# Mutating a minibinder against a RinA family regulator

The target was a phage transcriptional regulator of the RinA family, from Actinomycetes.

Target sequence: MNDHPIWDYFDYRKAAIGVLQDYATQAVILQQGDGYANELKASLTSIGSPRFDGLPRGNNRHAGEARVCSILDNLDALKARNQKAQAYMDWFNPAWESLSDDDRLVLEVFFLDDLSAEDAAVKVAEHFYVERKTAFAKKQRALARFARLLFGRD

Starting binder sequence: SAEALRRRIVSLLRAGQPARAFEAFHSSDVNYDEGFEVLLEAAQEAGMSPETMEEFGRLLEEELDAD

In silico complex, binder last:
């Protein structure tokens, strides 16, 4: 029953942290997806010259068919995973690109560069010529603005 | 300590003194990021009056919008 606007920020902030932590996984899925799909398609092309099937038998002929079905199922699963990753990035990128360059840098250093919070704060402090306390305040402010862009369509 | 800061902030918020709660956060020797999390956790724990929530919200907005 308590819908004070400040509580929306509490929820959005936690969600935005999760989004930043998951971003690297989605980017890897997209970067590698075309290569893996091409490898699977090449496997389909090579099936026309079977090797290591052993002696020809009815069961061995069905093994080739089962392999083709497995490859096609993998291609379908890969396509679906790539589509979900693309939808994620289509939703993520407009908010990310709307940030100021300063806010984006702060969030990259704190969340995407795999640094400890202290090391990230030192880097941000050195970049902006501020104290570590101010670097952490910049983190919280950038995160609040990003969360609003992601979730706060007010 | 973070636990001492949290108890102090909860007490101040329950007493309707959010400005003093922010002052305690700022003057603490706990690092800013940890102290900020404590501030938010205390706000959820304290059960603030509507007037205190409104003032807390203004102070939080100022903190987050400061350049």
């Amino acid at each position: 029953m308590n819908d004070h606007p400040i509580w929306d920020y509490f929820d959005y902030r936690k969600a935005a942290i999760g989004v930043l932590q998951d971003y690297a996984t989605q980017a890897v899925i997209l970067q590698q997806g075309d290569g893996y799909a091409n490898e699977l398609k090449a496997s389909l092309t090579s099936i026309g010259s079977p090797r290591f099937d052993g002696l020809p038998r009815g069961n061995n002929r069905h093994a080739g068919e089962a392999r083709v079905c497995s490859i096609l199922d993998n291609l379908d699963a890969l396509k679906a995973r790539n589509q979900k990753a693309q939808a994620y990035m289509d939703w993520f990128n407009p908010a990310w690109e709307s940030l100021s360059d300063d806010d984006r840098l702060v969030l990259e250093v704190f969340f995407l560069d795999d640094l400890s919070a202290e090391d990230a704060a030192v880097k941000v402090a050195e970049h902006f010529y501020v104290e570590r306390k101010t670097a952490f305040a910049k983190k919280q402010r950038a995160l609040a603005r990003f969360a609003r862009l992601l979730f706060g369509r007010d | 300590s973070a636990e001492a800061l949290r108890r102090r902030i909860v007490s101040l918020l329950r007493a309707g003194q959010p400005a003093r709660a922010f002052e305690a956060f700022h003057s603490s020797d706990v690092n800013y990021d940890e102290g900020f999390e404590v501030l938010l956790e205390a706000a959820q724990e304290a059960g603030m009056s509507p007037e205190t929530m409104e003032e807390f919200g203004r102070l939080l907005e100022e903190e987050l919008d400061a350049d």

All structures and binding effects here were predicted from modelled interfaces, and none was measured.

## L64->F

Following L64->F, predicted binding to the target was reduced relative to the starting design, which remained the current lead. The leucine, on the binder's fourth helix, had nestled against target residues Y9, Q140 and A144. With phenylalanine, no reliable complex emerged. A rigid aromatic ring may have been the wrong shape for that space.

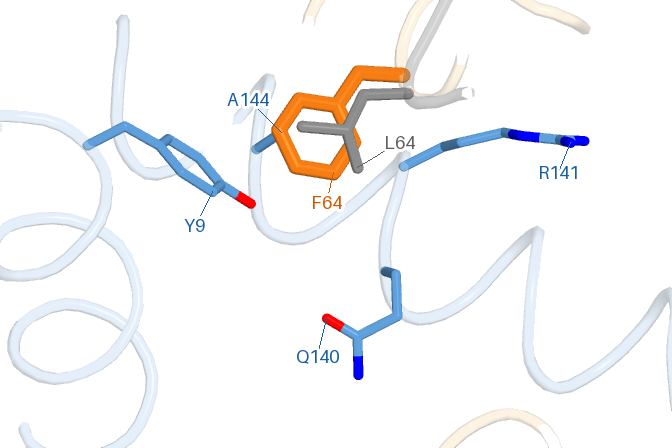
L64->F near target Y9, Q140, R141 and A144, with the old side chain in gray, the new one in orange and target residues in blue. In every panel, a dashed line is a polar contact in that particular model; the text goes by what most predictions agree on, which may be fewer bonds.

## D33->E/A43->L/L64->V

Set against the current lead, D33->E/A43->L/L64->V was predicted to be far inferior. On the binder's third helix, D33 had formed a salt bridge with target K139 and a hydrogen bond with Q140, while A43 only grazed W7. The candidate could not be placed with confidence. Lengthening the acid or shortening the side chain at 64 might have spoiled the fit, but the effects could not be separated.

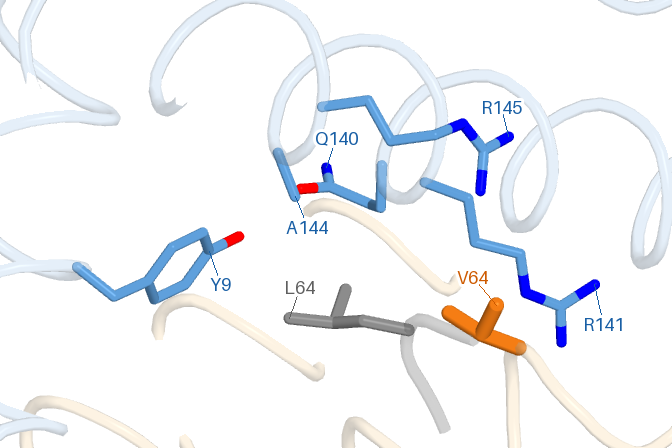
L64->V, overlaid on the earlier pose, near target Y9, Q140, R141, A144 and R145.

## A66->E

Scoring A66->E suggested essentially unchanged binding, and the mutation was not kept. In the binder's tail, A66 had hydrogen-bonded through the backbone to target R141. Glutamate lay against that arginine without forming a salt bridge. Binder L64 also reached R141, but binder H26 lost its backbone hydrogen bond to target K133, so gains and losses may have cancelled.

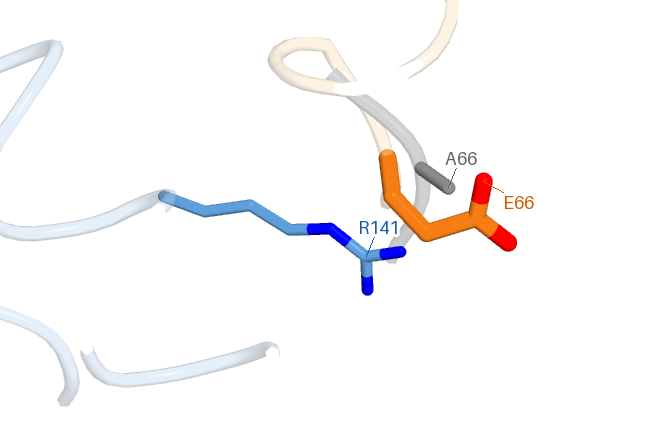
A66->E beside target R141.

## E54->A/L60->I/E63->R

The predicted affinity of E54->A/L60->I/E63->R sank far below the current lead's. All three positions lay on the fourth helix: E54 brushed target H4, L60 rested on I6 and F10, and E63 made a backbone hydrogen bond to R141. The new binding mode was uncertain. Arginine would have brought positive charge toward R141, and isoleucine suits helices less well than leucine, so either could have contributed.

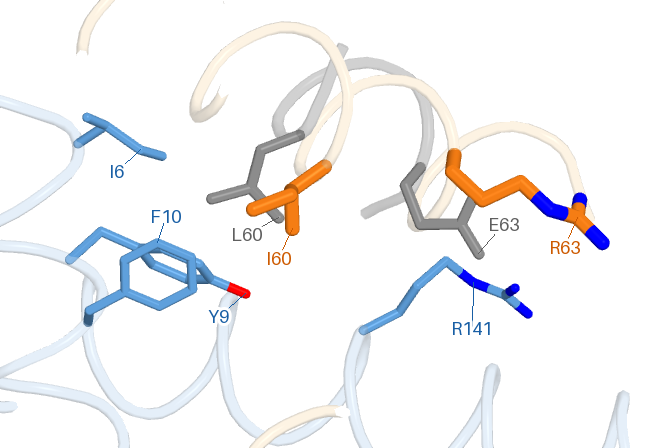
L60->I and E63->R with target I6, Y9, F10 and R141.

## E37->R/E54->Q/L60->H

The E37->R/E54->Q/L60->H candidate was expected to bind much worse, and it had no dependable pose. Reversing the charge at 37 removed the acid that had paired with target R13, while histidine put a polar ring where L60 had covered the nonpolar I6 and F10. Both looked costlier than altering the marginal E54, though none was tested alone.

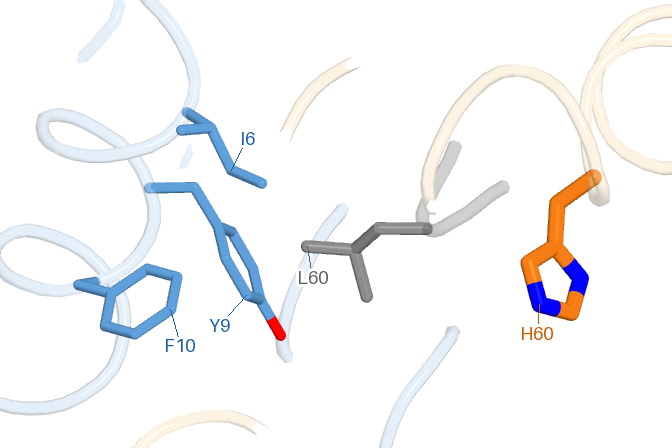
L60->H, superimposed on the earlier pose, near target I6, Y9 and F10.

## F36->I/E37->N/L64->I

For F36->I/E37->N/L64->I, the predicted change in binding was a decrease. Binder F36 had leaned on target Q140 from the third helix. Next door, neutral asparagine could not reproduce E37's salt bridge to R13, and isoleucine altered the shape presented at 64 to Y9 and A144. Without a trustworthy complex, no single mutation could be blamed.

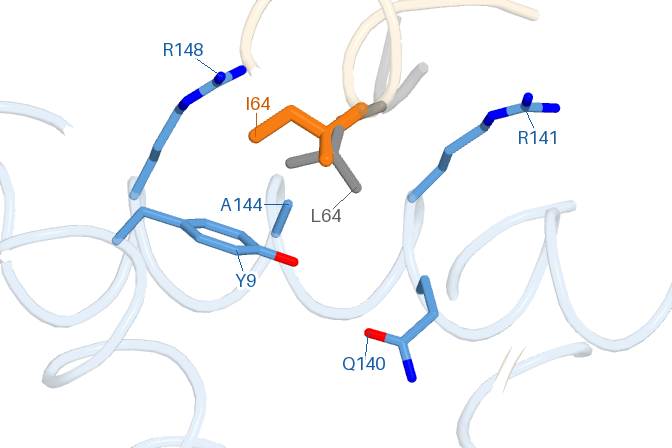
L64->I among target Y9, Q140, R141, A144 and R148.

## M53->L/E63->W/A66->Q

With M53->L/E63->W/A66->Q, modelled binding was enhanced, and all three mutations entered the new lead. Leucine, on the fourth helix, kept methionine's contacts with target H4 and W7. Tryptophan preserved the backbone hydrogen bond to R141 and added packing against A137 and Q140, while Q66 both lay along R141 and hydrogen-bonded to it. Binder F36 also gained contact with R13. The broader coverage plausibly helped, although the credit belonged to the set.

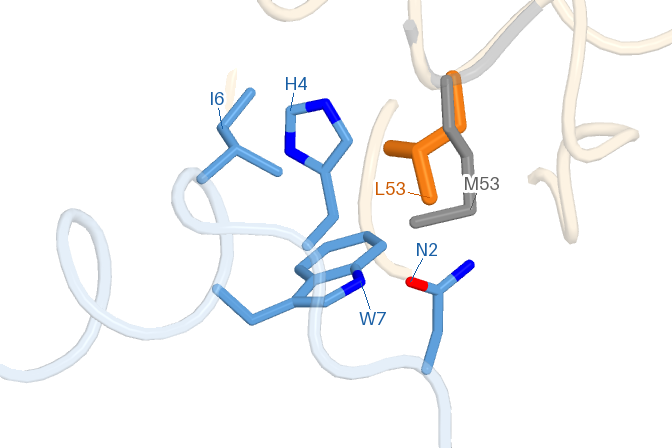
M53->L beside target N2, H4, I6 and W7.

## E37->L/W63->E/L64->M

Compared with the new lead, E37->L/W63->E/L64->M proved far inferior in predicted binding. It gave up the acid facing target R13, removed the tryptophan covering A137 and Q140, and put a more flexible chain against Y9 and A144. No convincing arrangement was found, perhaps because several supports were disturbed at once.

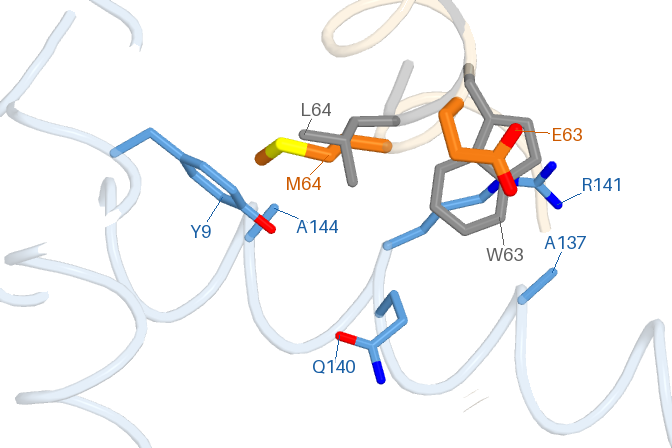
L64->M and W63->E, placed on the earlier pose, with target Y9, A137, Q140, R141 and A144.

## Y32->W/L53->D

Scoring Y32->W/L53->D pointed to much poorer binding. Y32, on the third helix, had lain across target K133, F136 and A137, and L53 had sat against H4 and W7. The candidate's placement was unreliable. Holding a charged aspartate against W7 would probably be costly, though the larger ring at 32 may also have interfered.

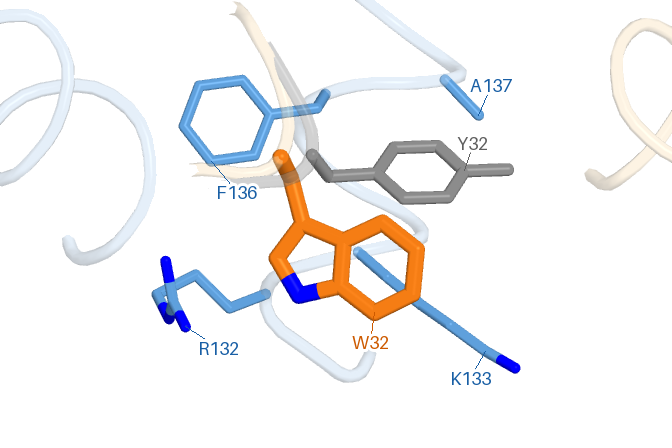
Y32->W near target R132, K133, F136 and A137.

## H26->D

The computed affinity of H26->D rose far above the current lead's, and this candidate took its place. Position 26, on the second helix, made a backbone hydrogen bond to target K133 both before and after, and binder Q44 lost a contact with W7. The contacts therefore did not explain the gain. Extra negative charge near a target helix rich in lysine and arginine was one possible reason.

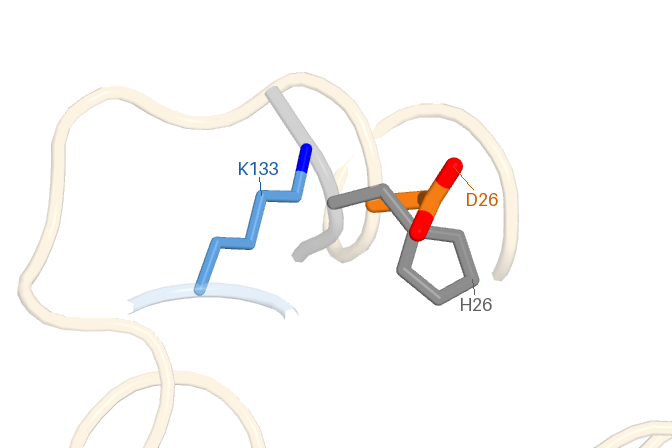
H26->D beside target K133.

## Y32->D/E37->D

The Y32->D/E37->D candidate was predicted to bind about as well as the current lead, and it was set aside. D32 lost tyrosine's contact with target A137 but still touched K133 and F136, and it added a salt bridge to K133. D37 kept the salt bridge to R13. Charge pairing seemed to make up for the missing ring, and a shorter acid appeared to suffice at 37.

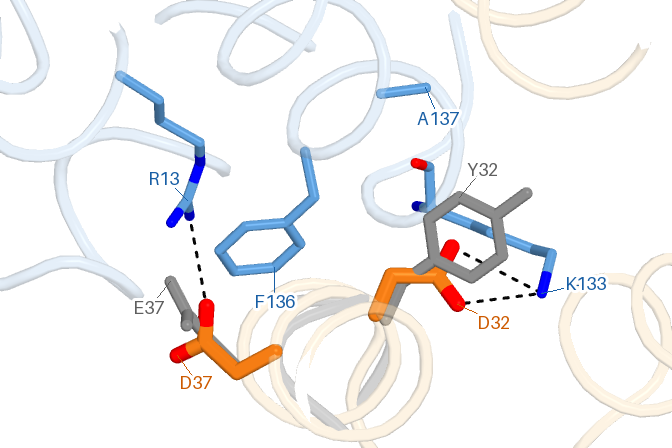
Y32->D and E37->D with target R13, K133, F136 and A137.

## F56->Q

For F56->Q, the computed change in binding was a large decrease, with no well-defined complex. F56, on the fourth helix, had only skimmed target F10, so direct contact hardly accounted for the loss. The ring may instead have supported the binder's own hydrophobic core, a job that polar glutamine would do poorly.

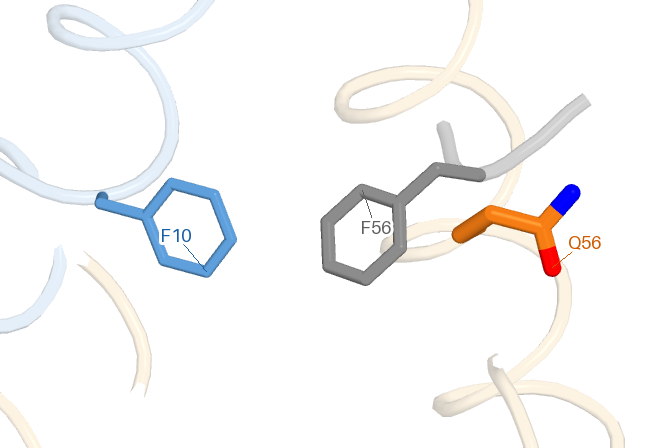
F56->Q near target F10.

## L53->M

After the reversion L53->M, predicted binding was sharply reduced. Methionine still touched target H4 and W7 and even reached I6. Elsewhere, binder N31 gained packing on F136 and binder F36 on Y9, but hydrogen bonds from N31 to target E118 and from E54 to H4 disappeared. Leucine's more compact shape may have seated the binder better. This single mutation showed that, in this background, extra contacts did not guarantee a better prediction.

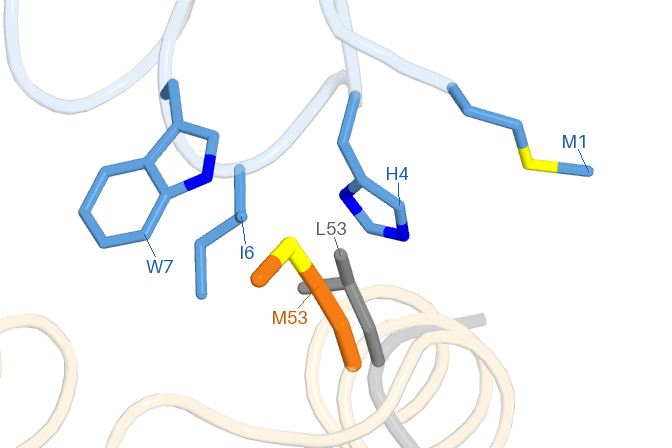
L53->M with target M1, H4, I6 and W7.

## F36->K/A43->L/L53->F

Against the current lead, F36->K/A43->L/L53->F was judged far inferior in modelled binding, and it adopted a different pose. Position 36 left target R13 and Q140 for I6. L43 touched W7 as well as alanine's partner F10, and F53 left H4 to lie against W7, F10 and F151. Repulsion between lysine and R13, or the added bulk near W7, could have driven the shift.

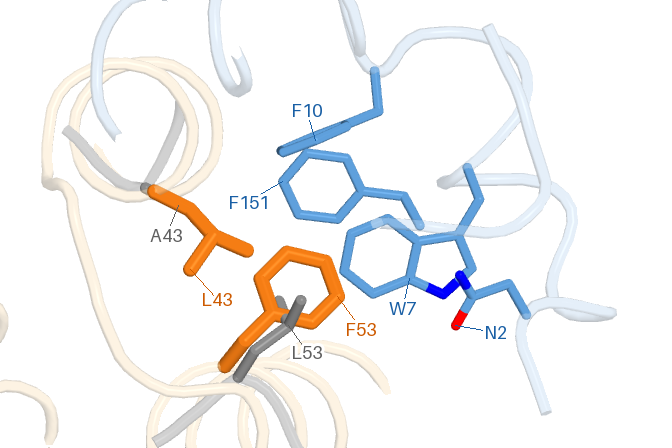
L53->F and A43->L, with the old binder overlaid on the new pose, near target N2, W7, F10 and F151.

## F36->I/L40->N

Scoring F36->I/L40->N suggested better binding, and the pair became part of the current lead. I36 kept phenylalanine's contacts with target R13 and Q140 and added Y9 and F10. One helical turn away, L40 had touched Y9, F10 and R13, whereas N40 met only F10. Binder D33 gained a salt bridge to R13, Y32 reached Q140, and A43 moved from F10 to W7, while N31's hydrogen bond to E118 and Q44's contact with F10 were lost.

The two mutations may have worked together, with isoleucine taking over surface that leucine vacated. F36->I had appeared earlier in a losing candidate, so its value could not be judged apart from its companions.

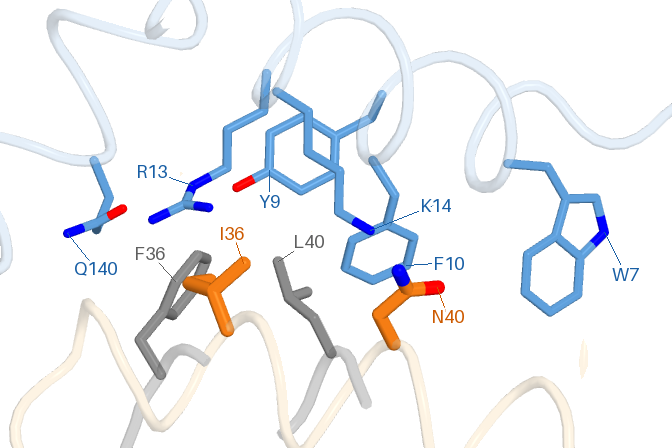
F36->I and L40->N with target W7, Y9, F10, R13, K14 and Q140.

## D33->M

The expected affinity of D33->M fell far below the current lead's, and its pose was unresolved. The aspartate had bridged target R13 and K139, hydrogen-bonded to Q140 and touched F136. Methionine could offer packing but no negative charge, so losing this polar network was the likely cause.

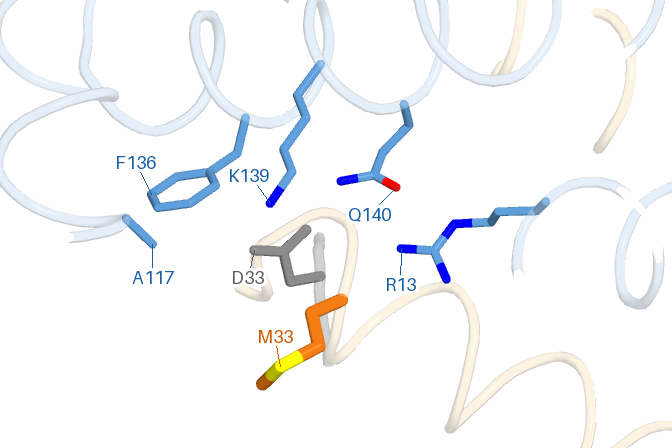
D33->M, laid onto the earlier pose, with target R13, A117, F136, K139 and Q140.

## Y32->D/G57->A/D65->E

The Y32->D/G57->A/D65->E candidate bound about as well as the current lead in the model, and it was not adopted. D32 again formed a salt bridge with target K133, keeping F136 and A137 but losing Q140. On the fourth helix, A57 settled against I6, which glycine had barely reached, and E65 preserved aspartate's salt bridge to R148. The backbone hydrogen bond to K133 passed from binder D26 to V30. These looked like roughly even trades.

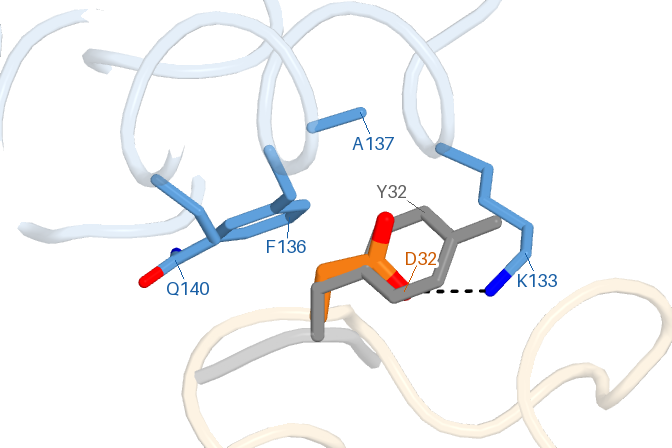
Y32->D near target K133, F136, A137 and Q140.

## Y32->D/N40->I/L53->R

For Y32->D/N40->I/L53->R, the predicted change in binding was a steep decrease. D32 paired with target K133 as before, and I40 touched W7 in addition to F10. R53, however, abandoned leucine's contacts with M1, H4 and W7 and merely brushed N2. Binder F56 and L60 gained contact with W7, but Q44 lost it, I36 left Y9, and E54 lost its hydrogen bond to H4. Since Y32->D had been tolerated twice, suspicion fell on the other mutations, especially the arginine.

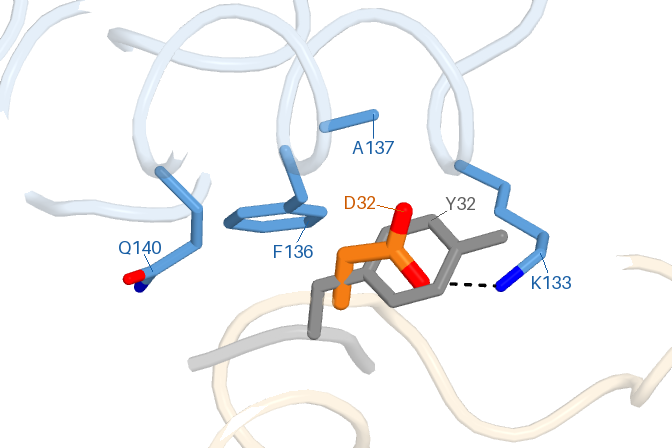
Y32->D alongside target K133, F136, A137 and Q140.

## What this target wants from a binder

The best design carried H26->D/F36->I/L40->N/M53->L/E63->W/A66->Q. It was predicted to bind far better than the starting design, with a confidently modelled interface.

Final binder sequence: SAEALRRRIVSLLRAGQPARAFEAFDSSDVNYDEGIEVLNEAAQEAGMSPETLEEFGRLLEEWLDQD

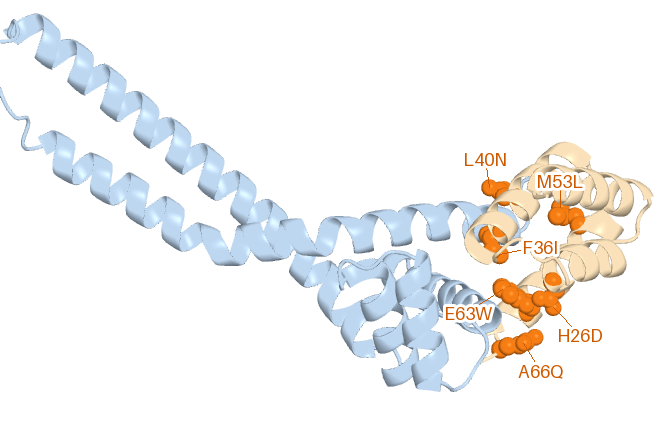
The final complex, with the target in pale blue, the binder in pale orange and side chains that differ from the start as orange spheres.

The predictions favor nonpolar side chains of the right shape against the target's I6, W7, Y9 and F10. Binder I36, L53, L60 and L64 carried this packing, with N40 favored alongside I36. Leucine beat methionine at 53 and phenylalanine at 64 in single mutations. F56 was also worth keeping, probably for the binder's own fold.

Around that patch, the predictions favor acids facing the target's positive charges: D33 between R13 and K139, an acid at 37 for R13, and another at 65 for R148. Aspartate was strongly preferred to histidine at 26, although no salt bridge explained it. W63 and Q66, introduced together with L53, covered the region around target R141, and position 32 accepted either tyrosine or aspartate beside K133.

The predictions argue against removing the charge at 33 or putting glutamine at 56. More tentatively, because these mutations came in groups, they also discourage losing the acid at 37, placing positive charge at 36 or 63, and putting a charged or aromatic side chain at 53.